# Fitting an antibody Fv to a cupin domain protein

A protein surface built from both strands and helices asks several things of a binder at once. Its nonpolar side chains need partners of matching shape, and any backbone or charged group taken out of water needs a replacement for the hydrogen bonds it gives up. Here that surface belongs to a cupin domain-containing protein from Paenibacillus taichungensis, and the binder is an antibody Fv. Every structure and binding verdict below comes from computation, not experiment.

Target sequence: MKLFVNSVKYVDFHWHKEVEIVYVLQGSIIMYLDQKQYTLHEDDVIVVNSMSVHKIERTNQDNVLLTLQFGPELLNTNAFIFCNSALNNDGDKLRLTSIKQNLAQMVWEINKKTKGYRSYTIGRLQTL

Starting Fv: VH: QVQLQESGAEVMKPGASVKISCKATGYTFTSFDMEWVKQRPGHGLEWIGEIDPEDGDTYYNEKFKGKATFTADTSSNTAYMQLSSLTSEDSAVYYCARFTLFDFYWGQGTTLTVSS VL: DIELTQSPATLSVTPGDSVSLSCRASQSIQLVLHWYQQKSHESPRLLIKYAKILNSGIPSRFSGSGSGTDFTLSINSVETEDFGMYFCQQAYSYPWTFGGGTKLEIK

Here is the predicted structure of the unmutated complex.
């Protein structure tokens, strides 16, 4: 499992075995994923499933991204998740809050590198 | 609002032990680690370690292994740090804190004075 | 352990001056650096997270820059309330570490 906290200018079209979760800490990006374009703003989350072709570009704003990469065996389904921070109802806001809390805990578990962190991380991923 | 309320100032003799408390309100206590930080005048801030209140799992900075012991009481939402075999080097302000990816909360600090 | 070296140790300025504080990491920490202000007898106050994200409620005269090993906290037009200690902290790898601090004082 790998964690990155960085800024992205341009990452050309590519794919990899790892599932990738991208969370926008600040600013915005454009992601091209499976021939669709997604603009992610602050607090947006997207999941790039294993072997999905994707490209990332900056917008006219700088960005700070959190990116988590992990083996596909840790994901219960190939579910697509895109959470827009501009949600208009309480249910969607609660879902975003839950996703952020789960991400915070998953990053903490990975940084800790304690015994059993993979099993704990799997449990959190499956509640997304 | 997240609040971390620490116990009051302590004056202790060398060789004694002390237990500092940190009561958490405004969030689910078992969902996040509690951090402990030491600050001596002229020596800056030092991270002591952390406890997971859910299962009591701890991680200590090697510098503080054998000096600090963390516990948590989920019935009172209170984390504890015990400092043993006190010396003058333990005289400091001690903070509990909750650091996450998104939010950083600090207790008000507990002043410990170790003097003969 | 990742060492954070802050400079200068003390910075004496007049209100209205603009200043820059340096923090250098002994190895790359990407953007995982936080800046705190601490006034006498108070707990640390988070100013900047992840090198350049202004924390909620912090005045816009504060800004952060840098990545990897070299980081800067800038204060544009220092106000009297800004005097105190400033610390950087890395949360990239355990053990988490702090810089030695920069004291910002009135000239």
């Amino acid at each position: 499992m790998k964690l990155f906290v960085n800024s992205v200018k341009y990452v050309d079209f590519h794919w990899h075995k790892e599932v990738e979760i991208v969370y926008v800490l600040q600013g915005s990006i454009i992601m091209y994923l499976d021939q669709k374009q997604y603009t992610l703003h602050e607090d947006d989350v997207i999941v790039v499933n294993s072997m999905s072709v994707h490209k990332i570009e900056r917008t006219n704003q700088d960005n700070v991204l959190l990116t988590l990469q992990f083996g596909p065996e840790l994901l219960n389904t190939n579910a697509f998740i895109f959470c827009n921070s501009a949600l208009n109802n309480d249910g969607d806001k609660l879902r975003l809050t839950s996703i952020k809390q789960n991400l915070a805990q998953m990053v903490w578990e990975i940084n800790k590198k304690t015994k059993g962190y993979r099993s704990y991380t799997i449990g959190r991923l499956q509640t997304l | 609002q997240v609040q971390l309320q620490e116990s009051g100032a302590e004056v202790m003799k060398p060789g004694a032990s002390v237990k500092i408390s940190c009561k958490a309100t405004g969030y689910t206590f078992t969902s996040f680690d509690m951090e402990w930080v030491k600050q001596r005048p002229g020596h800056g801030l030092e991270w002591i370690g952390e406890i997971d209140p859910e299962d009591g799992d701890t991680y200590y900075n090697e510098k503080f292994k054998g000096k600090a012991t963390f516990t948590a009481d989920t019935s009172s939402n209170t984390a504890y740090m015990q400092l043993s075999s006190l010396t003058s080097e333990d005289s400091a302000v001690y903070y509990c804190a909750r650091f996450t990816l998104f939010d950083f909360y600090w207790g008000q600090g507990t002043t410990l004075t170790v003097s003969s | 352990d990742i060492e954070l070296t802050q400079s200068p140790a003390t910075l004496s300025v007049t209100p209205g001056d603009s200043v820059s504080l340096s923090c250098r990491a002994s190895q790359s920490i990407q953007l995982v650096l936080h800046w705190y202000q601490q006034k006498s007898h108070e707990s640390p106050r988070l100013l900047i997270k992840y090198a350049k994200i202004l924390n909620s409620g912090i005045p816009s005269r504060f800004s952060g820059s840098g990545s990897g090993t070299d980081f800067t906290l800038s204060i544009n037009s220092v106000e009297t309330e800004d005097f105190g200690m400033y610390f950087c902290q890395q949360a990239y790898s355990y053990p988490w570490t702090f810089g030695g601090g920069t004291k910002l004082e009135i000239k």

Binder residues carry H: for the heavy chain or L: for the light chain, while target residues have no prefix. Numbering is sequential along each chain and follows no antibody scheme. Each step applies its swaps to the parent, the best design so far. The first parent is the starting Fv, which has no reliable predicted placement on the target.

Step 1. With L:L31F/L:V32S in place, the binder plausibly binds the target worse. In CDR-L1, a leucine becomes a larger aromatic residue and the neighbouring valine becomes a small, polar serine. Neither design docks convincingly, so there are no dependable contacts to explain the decline. The starting Fv remains the parent.

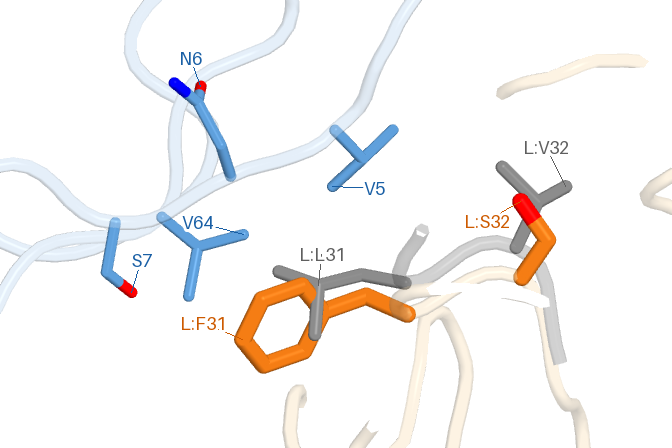
L:L31F/L:V32S beside target V5, N6, S7 and V64, with old side chains in gray, new ones in orange and target residues in blue. Throughout, dashed lines are the polar contacts of just the one model drawn; only those that persist from model to model count as bonds in the text.

Step 2. The L:L31Y/L:L54V variant underperforms the parent in predicted binding. CDR-L1 receives a ring bearing a hydroxyl, and a CDR-L2 leucine shortens to valine. The placement is still uncertain and the two effects cannot be separated. Both swaps are dropped.

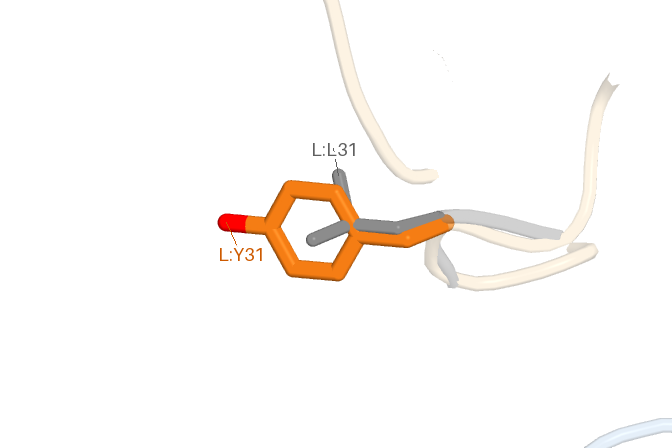
L:L31Y, with the old binder overlaid on the new pose and no target residue near enough to draw.

Step 3. The L:I53S/L:A91L variant is expected to bind the target worse. It trades a branched hydrocarbon for a hydroxyl in CDR-L2 and adds nonpolar bulk in CDR-L3. Without a trustworthy pose, the loss cannot be traced to any contact, and the parent stands.

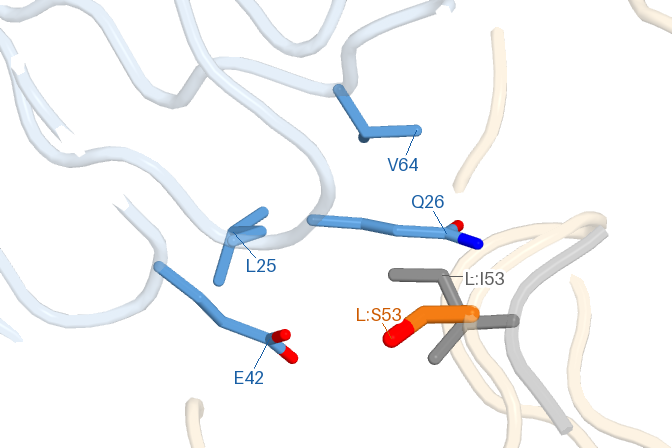
L:I53S with target L25, Q26, E42 and V64.

Step 4. With H:S31G/H:L101F in place, modelled binding is weaker. CDR-H1 loses a small side chain and gains backbone freedom, while a CDR-H3 leucine becomes a rigid ring. This variant also finds no settled position, leaving the cause open. Neither swap is kept.

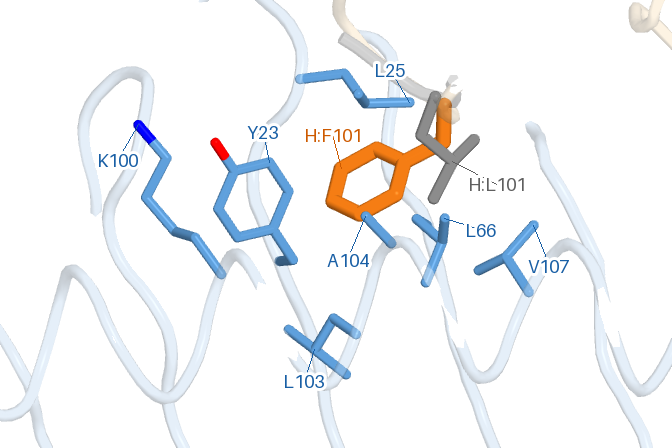
H:L101F among target Y23, L25, L66, K100, L103, A104 and V107.

Step 5. The H:E54G/L:S93D variant outperforms the parent in predicted binding. A credible pose now appears, yet neither H:G54 in CDR-H2 nor L:D93 in CDR-L3 holds a steady contact with the target. Removing an acid from one loop and adding one to another redistributes charge, and glycine may let CDR-H2 bend differently. These are only possible explanations, and neither swap can take the credit alone. Both are carried forward.

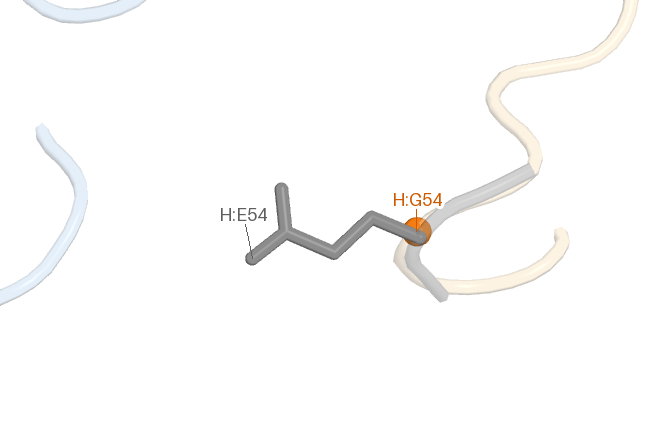
H:E54G, with the old binder superimposed on the new pose and no target residue within drawing range.

Step 6. The H:T58A variant is predicted to bind the target better. This CDR-H2 position makes no lasting contact as either threonine or alanine, but the pose shifts and its neighbours engage. H:D52 settles against K112, H:D55 forms a salt bridge to the same lysine, and H:Y59 meets R118. Acidic side chains are natural partners for lysine, so trimming the threonine may help by letting the loop reach this basic patch. The variant becomes the parent.

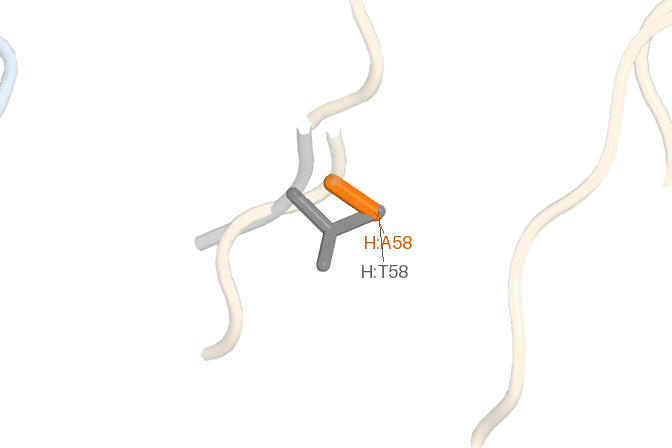
H:T58A, with the old binder laid over the new pose and no target residue close enough to show.

Step 7. With H:D33Y/H:E50K in place, computed binding is worse. In the parent, H:D33 lies against W108 and hydrogen-bonds to it, while H:E50 forms a salt bridge with R118. Tyrosine keeps the packing on W108 but loses the hydrogen bond, and the new lysine has no stable partner. The pose moves, costing H:S31 its backbone hydrogen bond to Q105 and H:F32 its contacts with A104 and W108. Either the bulkier ring or the charge reversal near an arginine could be responsible. The parent keeps both acids.

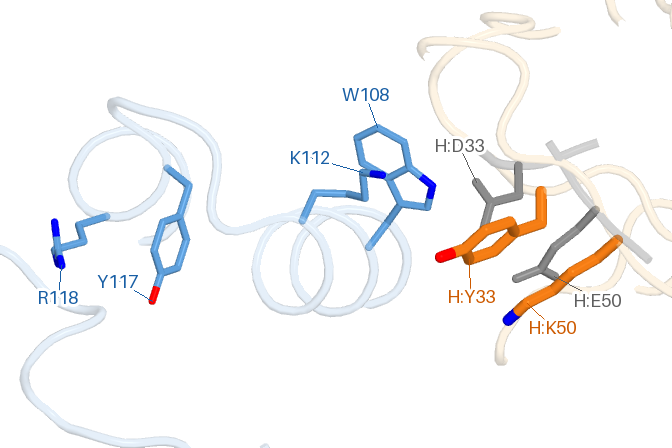
H:D33Y/H:E50K with target W108, K112, Y117 and R118.

Step 8. The L:Y92L/L:W96Y variant surpasses the parent in modelled binding. Both swaps shrink CDR-L3 side chains. L:Y92 only grazes T121 and G123, L:W96 has no steady contact, and neither replacement engages the target. Elsewhere, H:L101 gains packing against L103, while H:Y59 and L:Y94 lose theirs against R118. A slimmer CDR-L3 may let CDR-H3 seat differently, though the contacts do not establish this. Both swaps join the parent.

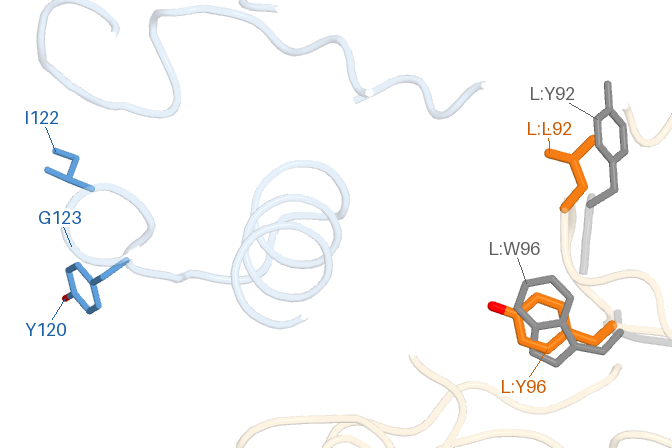
L:Y92L/L:W96Y with target Y120, I122 and G123.

Step 9. The L:L31P/L:Y50F variant probably binds the target worse, according to the prediction. L:L31 does two jobs in the parent: its backbone hydrogen-bonds to the backbone of V5, and it nestles against V5, N6 and V64. Proline touches only Q26. In CDR-L2, L:Y50 covers V5 and L25, whereas phenylalanine retains just L25. As the pose shifts, L:K52 reaches Q26 and L:I53 reaches D43, but L:Q30 loses its hydrogen bond to V5, L:V32 leaves V5, and H:F102 leaves L25. Proline lacks an amide hydrogen and restricts the backbone, making it a plausible cause beside a strand, although it is not tested alone. The pair is discarded.

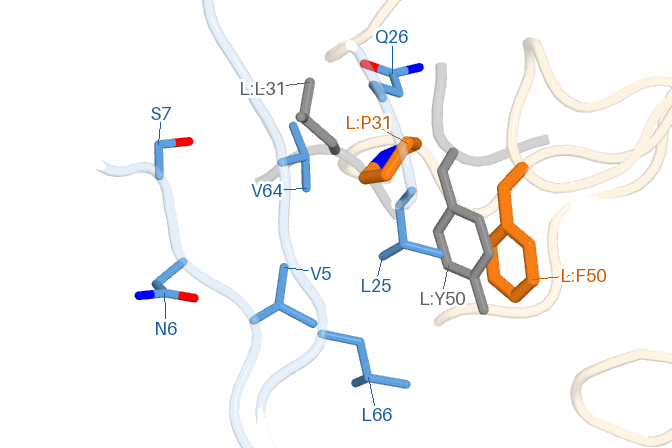
L:L31P/L:Y50F with target V5, N6, S7, L25, Q26, V64 and L66.

Step 10. With H:D57I/L:L31R in place, the binder is expected to bind far worse. H:D57 has no regular target partner in the parent, while L:L31 supplies the backbone bond and packing around V5. The variant can no longer be placed reliably. A long, charged arginine may be a poor fit beside V5 and V64, but replacing a CDR-H2 acid with isoleucine could also contribute. The parent is unchanged.

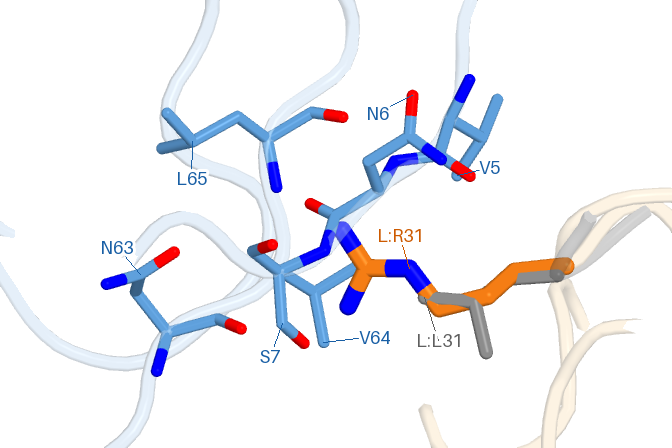
L:L31R, with the variant laid onto the earlier design's pose near target V5, N6, S7, N63, V64 and L65.

Step 11. The H:F32N/L:Y94W variant roughly parallels the parent in predicted binding. The H:F32 ring rests on the helical residues A104, Q105 and W108, whereas asparagine merely brushes W108. L:94 makes no steady contact with either side chain. The lost packing has little apparent cost, so either the ring is dispensable or the tryptophan compensates indirectly. The swaps are not carried forward.

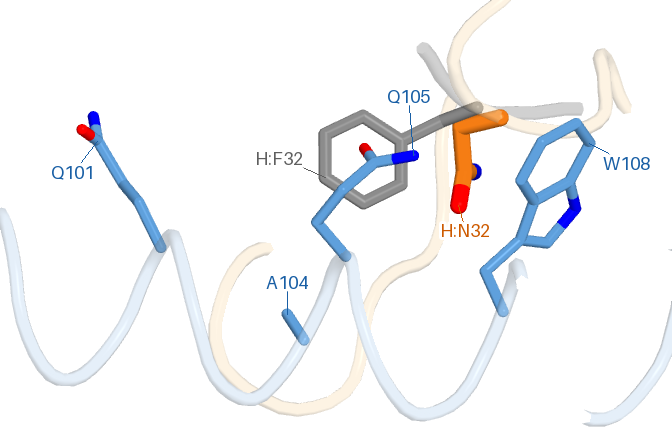
H:F32N with target Q101, A104, Q105 and W108.

Step 12. The H:F102Y/L:I53V variant is predicted to bind the target far worse. In the parent, H:F102 sits between strand residues Y23 and L25 and helix residues K100 and L103, and L:I53 lies against L25, Q26 and V64. Adding one hydroxyl and removing one carbon leaves no dependable pose. A hydroxyl is costly to bury without a partner, and a shorter side chain can leave a gap. Either or both may matter around L25, and both swaps are rejected.

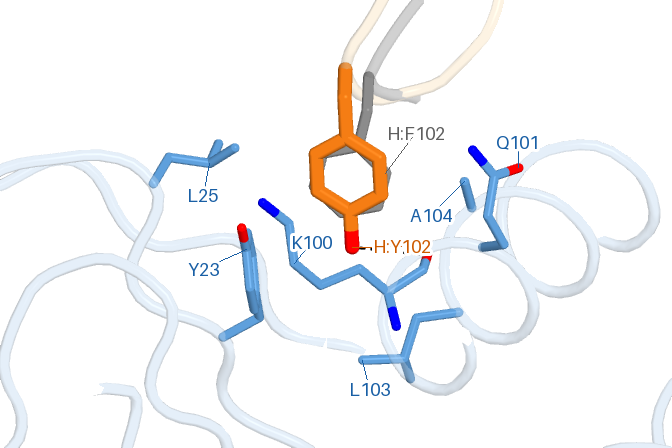
H:F102Y among target Y23, L25, K100, Q101, L103 and A104.

Step 13. With L:N55Q/L:Y94L in place, modelled binding improves. An amide side chain lengthens in CDR-L2, and an aromatic residue becomes leucine in CDR-L3. Neither position touches the target steadily before or after, and H:L101 actually loses its contact with L103. The contacts do not explain the gain. This variant becomes the parent.

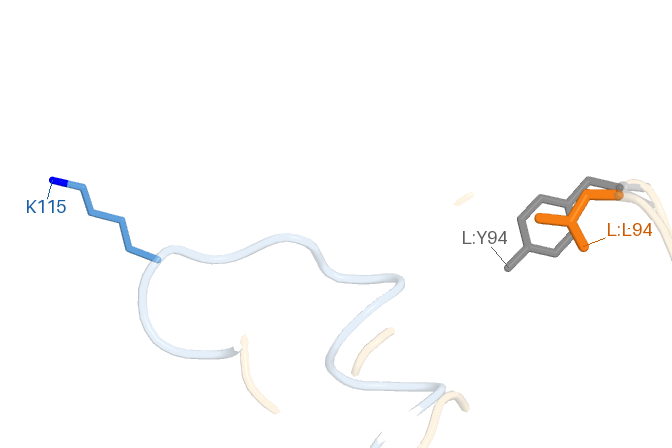
L:Y94L with target K115.

Step 14. The L:L31F variant falls behind the parent in computed binding. Leucine contacts V5, N6, S7 and V64 and makes the backbone bond to V5. Phenylalanine loses that bond and, in a shifted pose, meets L25, Q26, V64 and I122. R118 gains salt bridges from H:D33 and H:E50 and a backbone hydrogen bond from H:D57. Meanwhile H:S31 loses its bond to Q105, H:L101 leaves V107, and H:F102 leaves L25. This lone swap suggests that being nonpolar is not enough at L:31, where shape also seems to matter. The new bonds to R118 apparently cannot repay the losses, and leucine stays.

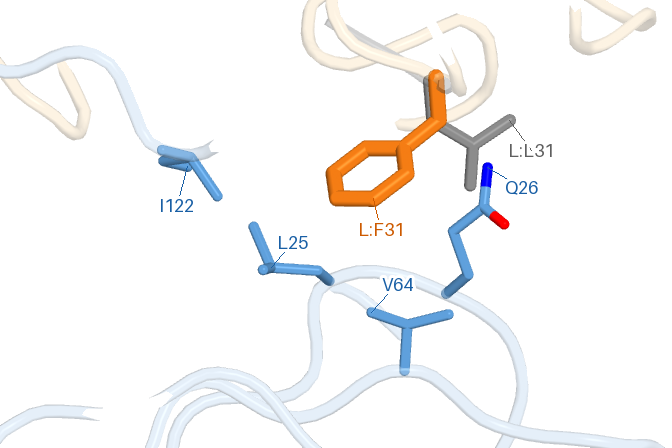
L:L31F, with the old binder overlaid on the new pose beside target L25, Q26, V64 and I122.

Step 15. The H:F102R/L:L31P variant is expected to bind the target far worse. It removes the ring that contacts Y23, L25, K100, L103 and A104, along with the leucine paired to V5, and no convincing pose remains. Charge in a largely nonpolar recess and proline at a backbone pairing are both likely liabilities, though their shares are unknown. Neither is kept.

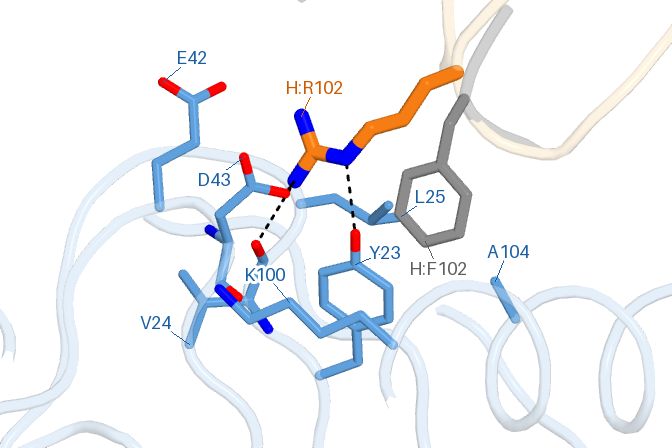
H:F102R with target Y23, V24, L25, E42, D43, K100 and A104.

Step 16. With H:T100N/H:L101R in place, predicted binding is far weaker. In the parent, H:T100 only skims A104, but H:L101 fits against L3, L66, A104 and V107. Those hydrocarbon side chains offer nothing to offset an arginine's charge, which may be why the variant has no reliable placement. An effect of asparagine on the loop cannot be excluded. The parent is retained.

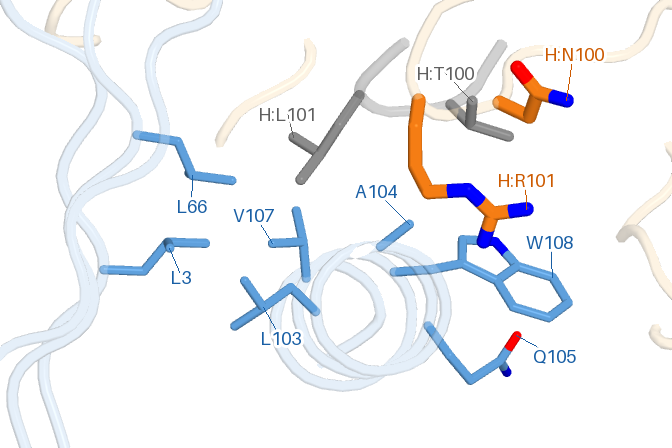
H:T100N/H:L101R with target L3, L66, L103, A104, Q105, V107 and W108.

The best design is the one from step 13, carrying H:E54G/H:T58A/L:N55Q/L:Y92L/L:S93D/L:Y94L/L:W96Y. It is predicted to bind far better than the starting Fv, and its interface is modelled with confidence.

Final Fv: VH: QVQLQESGAEVMKPGASVKISCKATGYTFTSFDMEWVKQRPGHGLEWIGEIDPGDGDAYYNEKFKGKATFTADTSSNTAYMQLSSLTSEDSAVYYCARFTLFDFYWGQGTTLTVSS VL: DIELTQSPATLSVTPGDSVSLSCRASQSIQLVLHWYQQKSHESPRLLIKYAKILQSGIPSRFSGSGSGTDFTLSINSVETEDFGMYFCQQALDLPYTFGGGTKLEIK

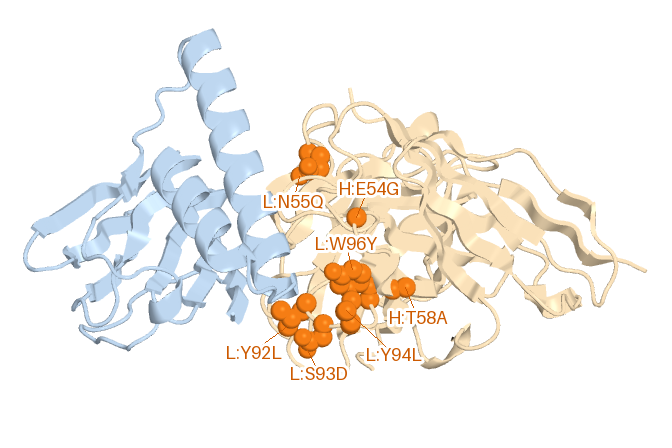
The whole final complex, with the target in pale blue, the binder in pale orange and side chains that differ from the start as orange spheres.

For this target, the predictions favor nonpolar side chains where the strands meet the helical surface: leucine at H:101 against L3, L66, A104 and V107, and phenylalanine at H:102 against Y23, L25, K100, L103 and A104. L:Y50 and L:I53 extend the cover around L25. Along the V5 strand, they favor leucine at L:31 with its backbone hydrogen bond intact, supported by L:Q30 bonding to the V5 backbone and L:V32 packing alongside. Of these preferences, only the one at L:31 is tested by a lone swap.

Polar partners complete the modelled interface. H:S31 hydrogen-bonds to Q105 through its backbone, H:D33 bonds to W108, L:K52 bonds to S7, and the acid H:D52 pairs with K112. H:F32 adds packing on the helix but may be replaceable.

The predictions disfavor variants that put arginine at H:101, H:102 or L:31, or proline or an aromatic ring at L:31. They also disfavor replacing the acids at H:33 and H:50 with tyrosine and lysine, and even the modest pair H:F102Y/L:I53V. Every retained swap lies at a position with no steady target contact in the final model, and most make the side chain smaller. What the predictions favor is keeping the close-fitting core while adjusting the loop residues around it.